Scientist: The target is a bacterial phosphotransferase system EIIB component type 2/3 domain-containing protein.

Target sequence: MKNKINILFVCGYGVGSSAISETVVKKALNACSISSELKHTSVGEMSQFKDWSDIICISKKLAEGVDLKSYSDKDVLEIVNIMDGKTIAKDIEKIVLEKYPDAKS

Starting minibinder: NIELREKREMLLSIYKRLMKRAAPVVIRVGEEDMKLGSEFYDTYEKFDEMLRSAKSDEEYIEILEKAIKFTIDFLERYENQ

All structures and binding effects here are computed estimates, untested by experiment.

The first mutant changes the binder's V to M at position 26 and Y to W at position 44. Both old residues touch target I20, and the tyrosine also meets G16 and S17. What happens?

Colleague: It is predicted to bind more weakly. Methionine adds target M83, but tryptophan keeps only I20. The larger ring may fit poorly, though neither edit is isolated.

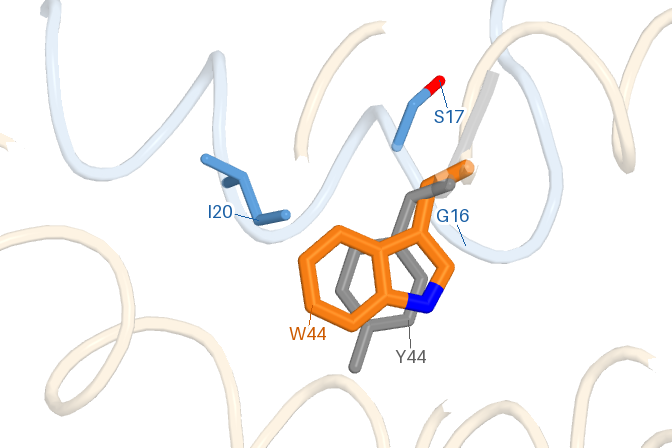
Y to W at position 44 beside target G16, S17 and I20, with the old side chain gray, the new orange and target residues blue. Throughout, dashed lines are the polar contacts of just the one model drawn; only those that persist from model to model count as bonds in the text.

Scientist: Next come M to R at position 19, which lies against target G16 and I20, and Y to F at position 41, which contacts S17, I20, S21, I82 and M83.

Colleague: Predicted affinity decreases sharply. The model cannot place this binder reliably, so its contacts are unknown. Burying arginine's charge against I20 is a plausible cause.

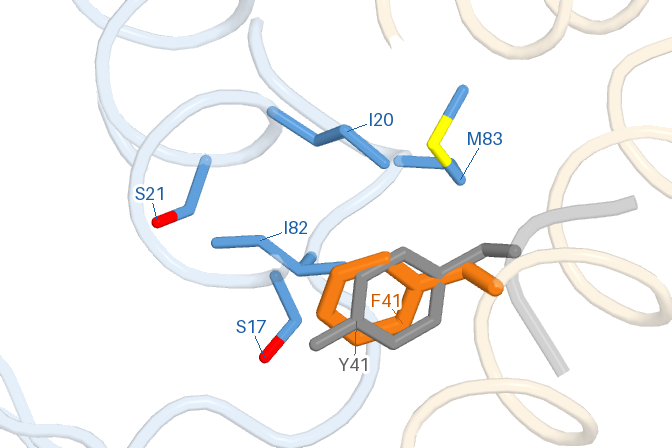
Y to F at position 41, with target S17, I20, S21, I82 and M83.

Scientist: What about V to M at position 26, beside target I20, with S to L at position 38, which hydrogen-bonds to target N81?

Colleague: Predicted binding hardly changes. Methionine stays on I20, while leucine rests against N81 and M83, perhaps compensating for the lost hydrogen bond.

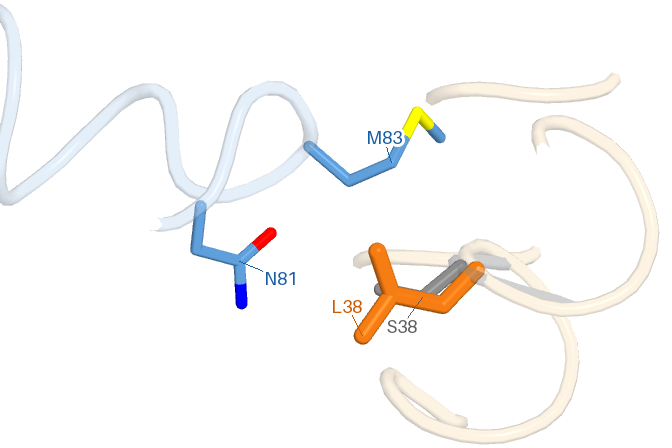
S to L at position 38, with target N81 and M83.

Scientist: Consider A to K at position 23, facing target A19 and I20, plus M to I at position 34, against target D84.

Colleague: That pair is predicted to destabilize the complex greatly. Both keep their partners, but binder L12, Y15 and M19 lose contacts. A long, charged lysine may displace the first helix.

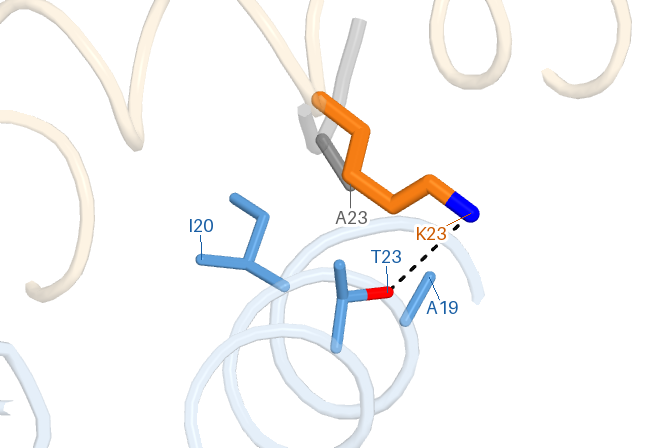
A to K at position 23, with target A19, I20 and T23.

Scientist: And D to E at position 48? The aspartate touches target G14 and hydrogen-bonds to the backbone of V15, G16 and S17, plus the S17 side chain.

Colleague: It underperforms in silico. Glutamate keeps those bonds and reaches target Y13, but binder L12, Y41 and Y44 each lose a contact. Backbone amides suit a carboxylate, yet the extra carbon probably pushes the binder outward.

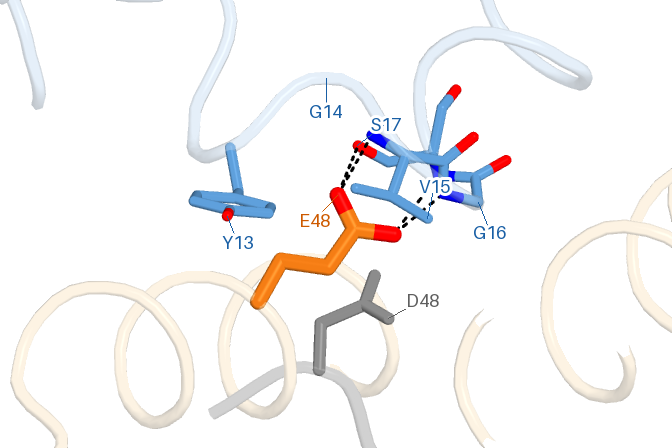
D to E at position 48, with target Y13 through S17.

Scientist: Now take M to L at position 34, beside target D84, and S to T at position 38, bonded to target N81.

Colleague: This mutant is predicted to bind more tightly and becomes the baseline. Threonine preserves the hydrogen bond, and leucine touches M83 as well as D84. The added hydrophobic contact may help.

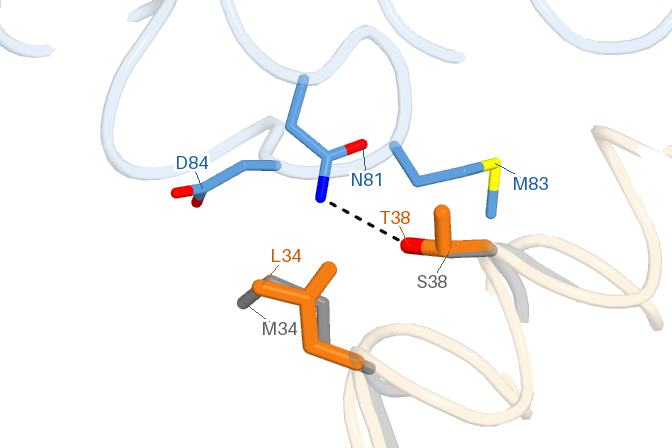
M to L at position 34 and S to T at position 38, with target N81, M83 and D84.

Scientist: How about Y to Q at position 15, which covers target V15 and G16, and G to Y at position 37, which only grazes target M83?

Colleague: Predicted affinity falls steeply. Glutamine hydrogen-bonds to the V15 backbone and tyrosine meets I20 and M83, but binder L34 and T38 lose their partners. The bulky ring may pry that region away.

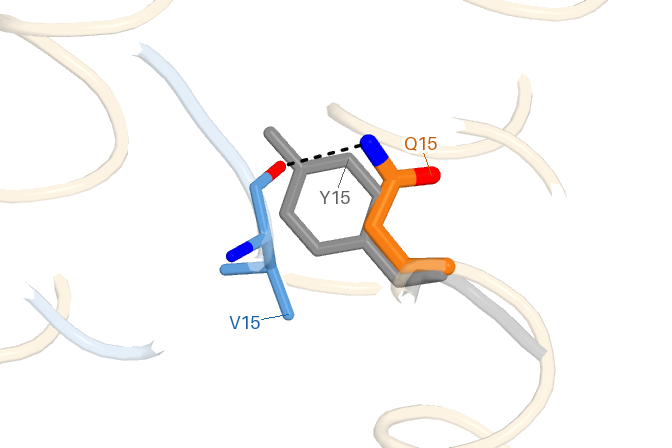
Y to Q at position 15 beside target V15, with the old binder laid onto the new pose.

Scientist: Then there is M to T at position 19, against target G16 and I20, with D to H at position 48, bonded to the target's V15 to S17 backbone.

Colleague: The mutant underperforms badly in silico. Threonine makes no lasting contact, and histidine merely brushes target Y13 and V15. Hydrophobic packing and the hydrogen-bond network vanish together, so either could be responsible.

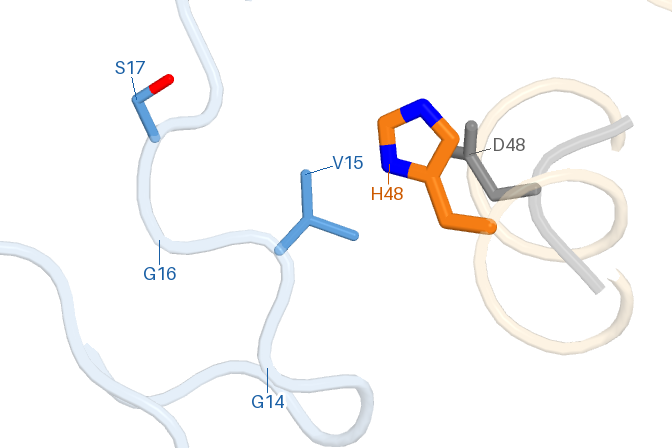
D to H at position 48, with target G14 through S17.

Scientist: What follows from Y to H at position 41, spanning target S17, I20, S21, I82 and M83, and R to L at position 52, skimming target G12 and G14?

Colleague: Much weaker binding is predicted. Histidine keeps all but S21, leucine has no consistent partner, and binder L12, Y15 and Y44 lose contacts. A smaller, polar ring may suit this largely hydrophobic patch poorly.

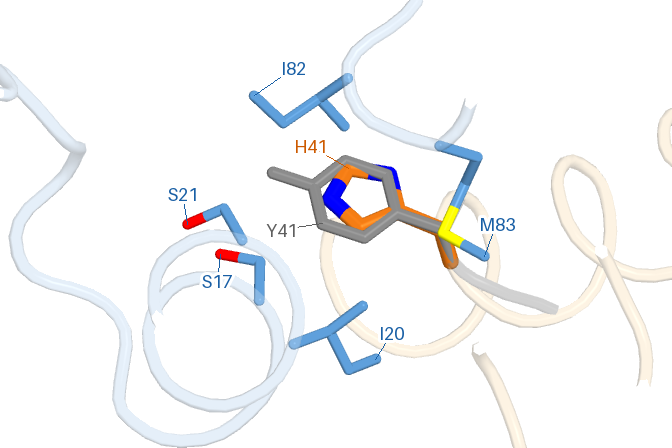
Y to H at position 41, with target S17, I20, S21, I82 and M83.

Scientist: Suppose we make T to S at position 38, where threonine bonds to target N81.

Colleague: Predicted affinity holds steady, and serine makes the same bond. That points to L34 as the source of the earlier gain. The baseline keeps T38.

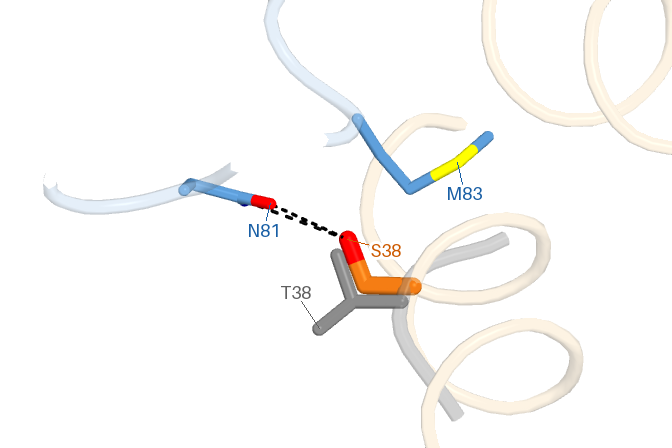
T to S at position 38, with target N81 and M83.

Scientist: And I to L at position 27, which sits on target T23 and V24?

Colleague: It outperforms the baseline in silico and replaces it. Leucine also reaches target K27, and binder V26 gains M83, although binder Y41 loses S21. Removing the branch near the backbone may let the helix settle better.

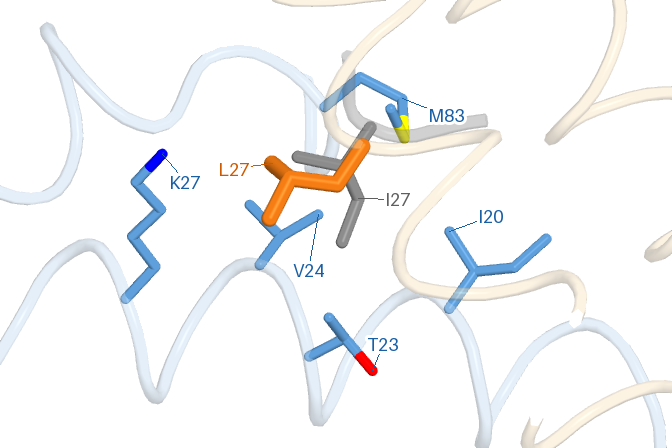
I to L at position 27, with target I20, T23, V24, K27 and M83.

Scientist: What does L to I at position 12 do? The leucine touches target V15.

Colleague: The prediction is essentially unchanged. Isoleucine has no stable target contact, suggesting this edge position contributes little.

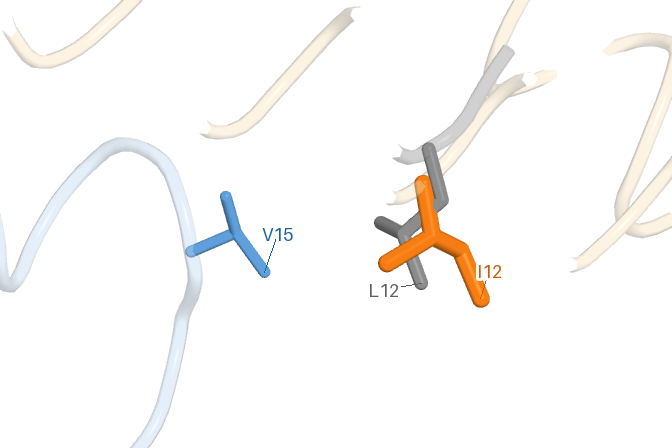
L to I at position 12, with target V15.

Scientist: How does Y to F at position 15 fare, where tyrosine lies over target V15 and G16?

Colleague: It performs about equally in silico. Phenylalanine keeps both contacts, so the hydroxyl seems dispensable.

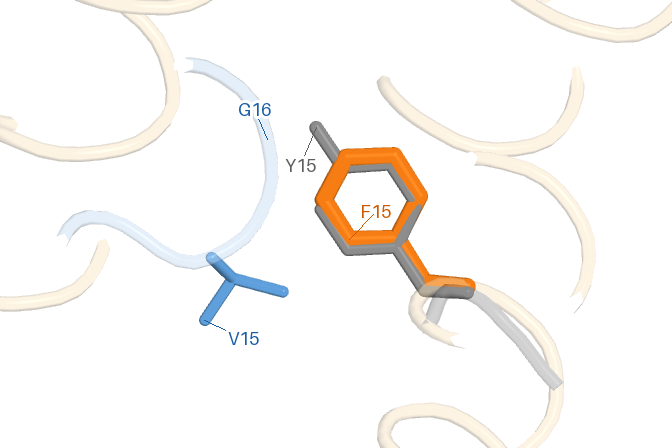
Y to F at position 15, with target V15 and G16.

Scientist: Take A to I at position 23, facing target A19 and I20, with Y to F at position 44, on target G16 and I20.

Colleague: Predicted affinity decreases. Isoleucine trades I20 for T23, phenylalanine loses G16, and binder M19 slips off I20. Crowding at position 23 would fit the lysine result, but both mutants carry a second edit.

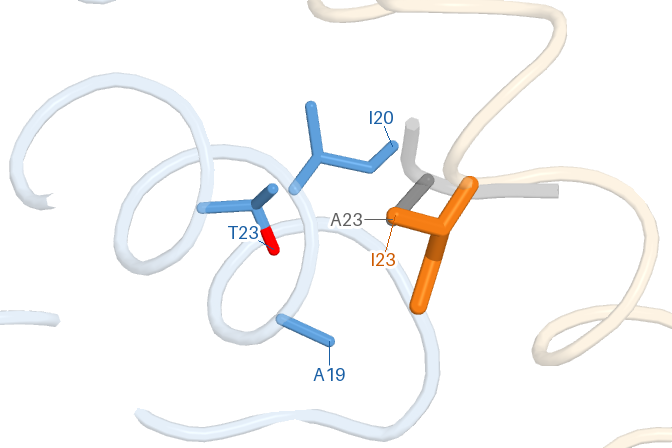
A to I at position 23, with target A19, I20 and T23.

Scientist: What about Y to H at position 15, again over target V15 and G16?

Colleague: Binding is predicted to stay similar. Histidine touches only V15, which suggests the G16 contact is optional here.

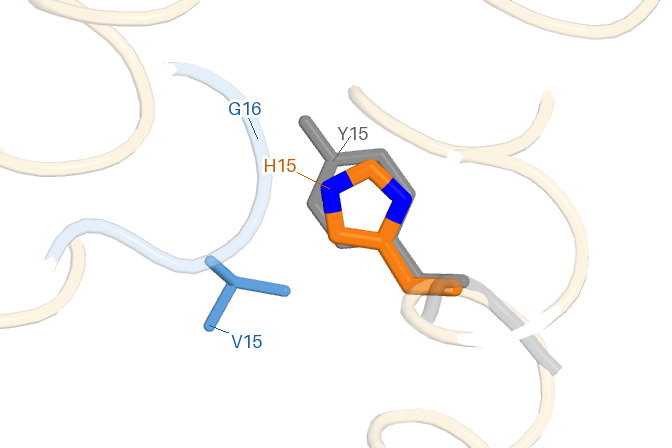
Y to H at position 15, with target V15 and G16.

Scientist: Next are G to I at position 37, just within reach of target M83, and E to W at position 45, which forms a salt bridge with target K61.

Colleague: They are predicted to destabilize the complex severely. Isoleucine meets M83 and tryptophan contacts target G12, S17 and L62, but the salt bridge is gone and binder V26 leaves M83. Lost charge pairing, crowding or both could explain it.

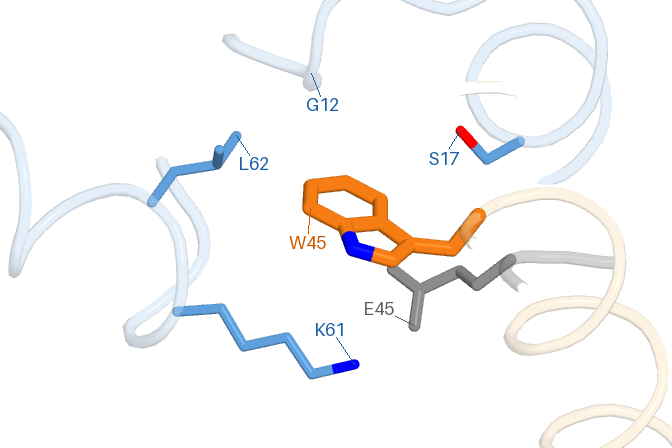
E to W at position 45, with target G12, S17, K61 and L62.

Scientist: Now L to A at position 27, on target T23, V24 and K27, and Y to F at position 41, on S17, I20, I82 and M83?

Colleague: Predicted affinity stays about level. Phenylalanine keeps those partners, casting more suspicion on R19 in the earlier pairing. Alanine hardly reaches the target, so contacts alone don't explain leucine's advantage over isoleucine.

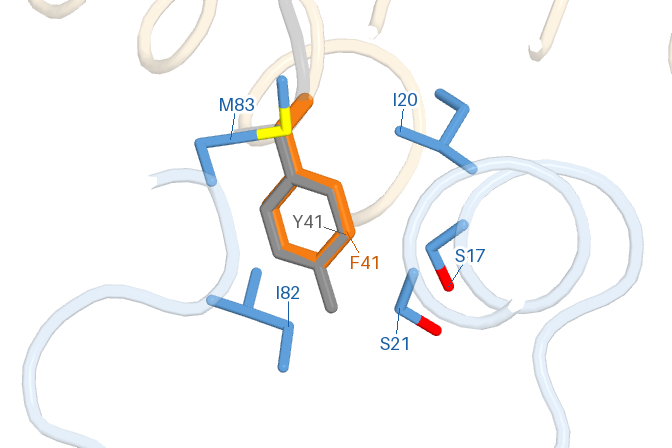
Y to F at position 41, with target S17, I20, S21, I82 and M83.

Scientist: And K to L at position 16, next to target V15?

Colleague: It matches the baseline in silico. Leucine still touches V15, so lysine's charge appears unnecessary.

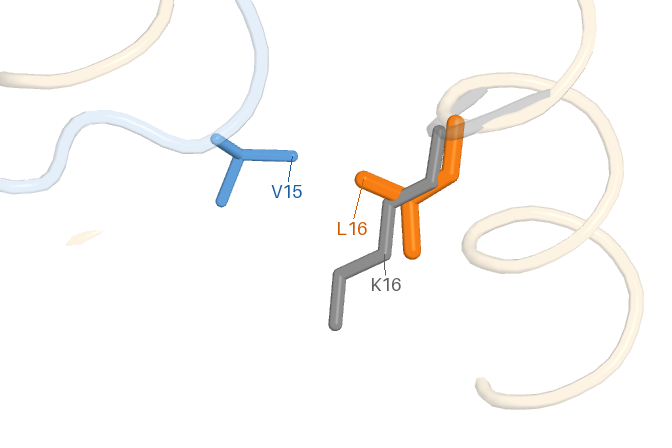
K to L at position 16, with target V15.

Scientist: Consider E to S at position 31, salt-bridged to target K27, and G to Q at position 37, at the edge of target M83.

Colleague: This mutant is predicted to bind far more weakly. Serine loses the bridge, and glutamine contacts M83 while binder V26 and L34 lose it. Every enlargement of position 37 accompanies a large drop, suggesting crowding, though none comes alone.

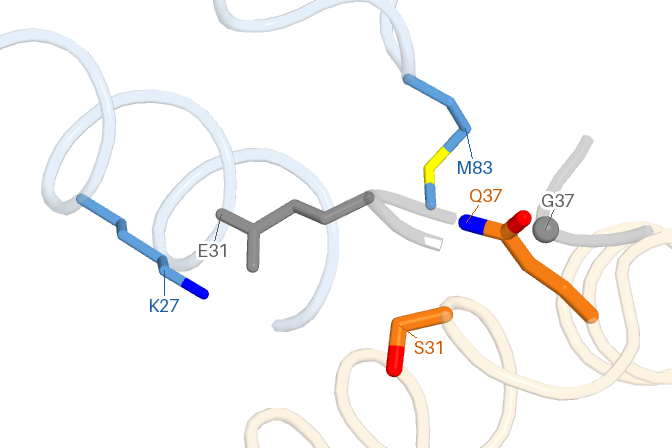
G to Q at position 37 and E to S at position 31, with target K27 and M83.

Scientist: Which design comes out best?

Colleague: The one carrying I to L at position 27, M to L at position 34 and S to T at position 38. It is predicted to bind more tightly than the start, with a confidently modelled interface.

Final sequence: NIELREKREMLLSIYKRLMKRAAPVVLRVGEEDLKLGTEFYDTYEKFDEMLRSAKSDEEYIEILEKAIKFTIDFLERYENQ

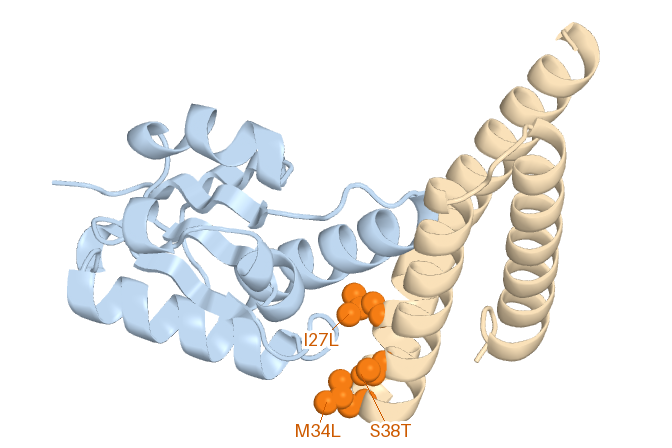
The final complex, with the target pale blue, the binder pale orange and the changed side chains as orange spheres.

Scientist: So what does this target want?

Colleague: The predictions favor a short carboxylate, binder D48, against the target's V15 to S17 backbone. They also favor hydrophobic cover for target I20, I82 and M83, supplied by binder M19, V26, L34, Y44 and a tyrosine or phenylalanine at 41. At position 27, leucine is preferred to isoleucine. Binder positions 12, 15, 16 and 38 tolerate some variety.

Less certainly, because the evidence comes from paired edits, they favor keeping binder E31 and E45 opposite target K27 and K61, and avoiding bulk at positions 23 and 37 or polar replacements at 19 and 41.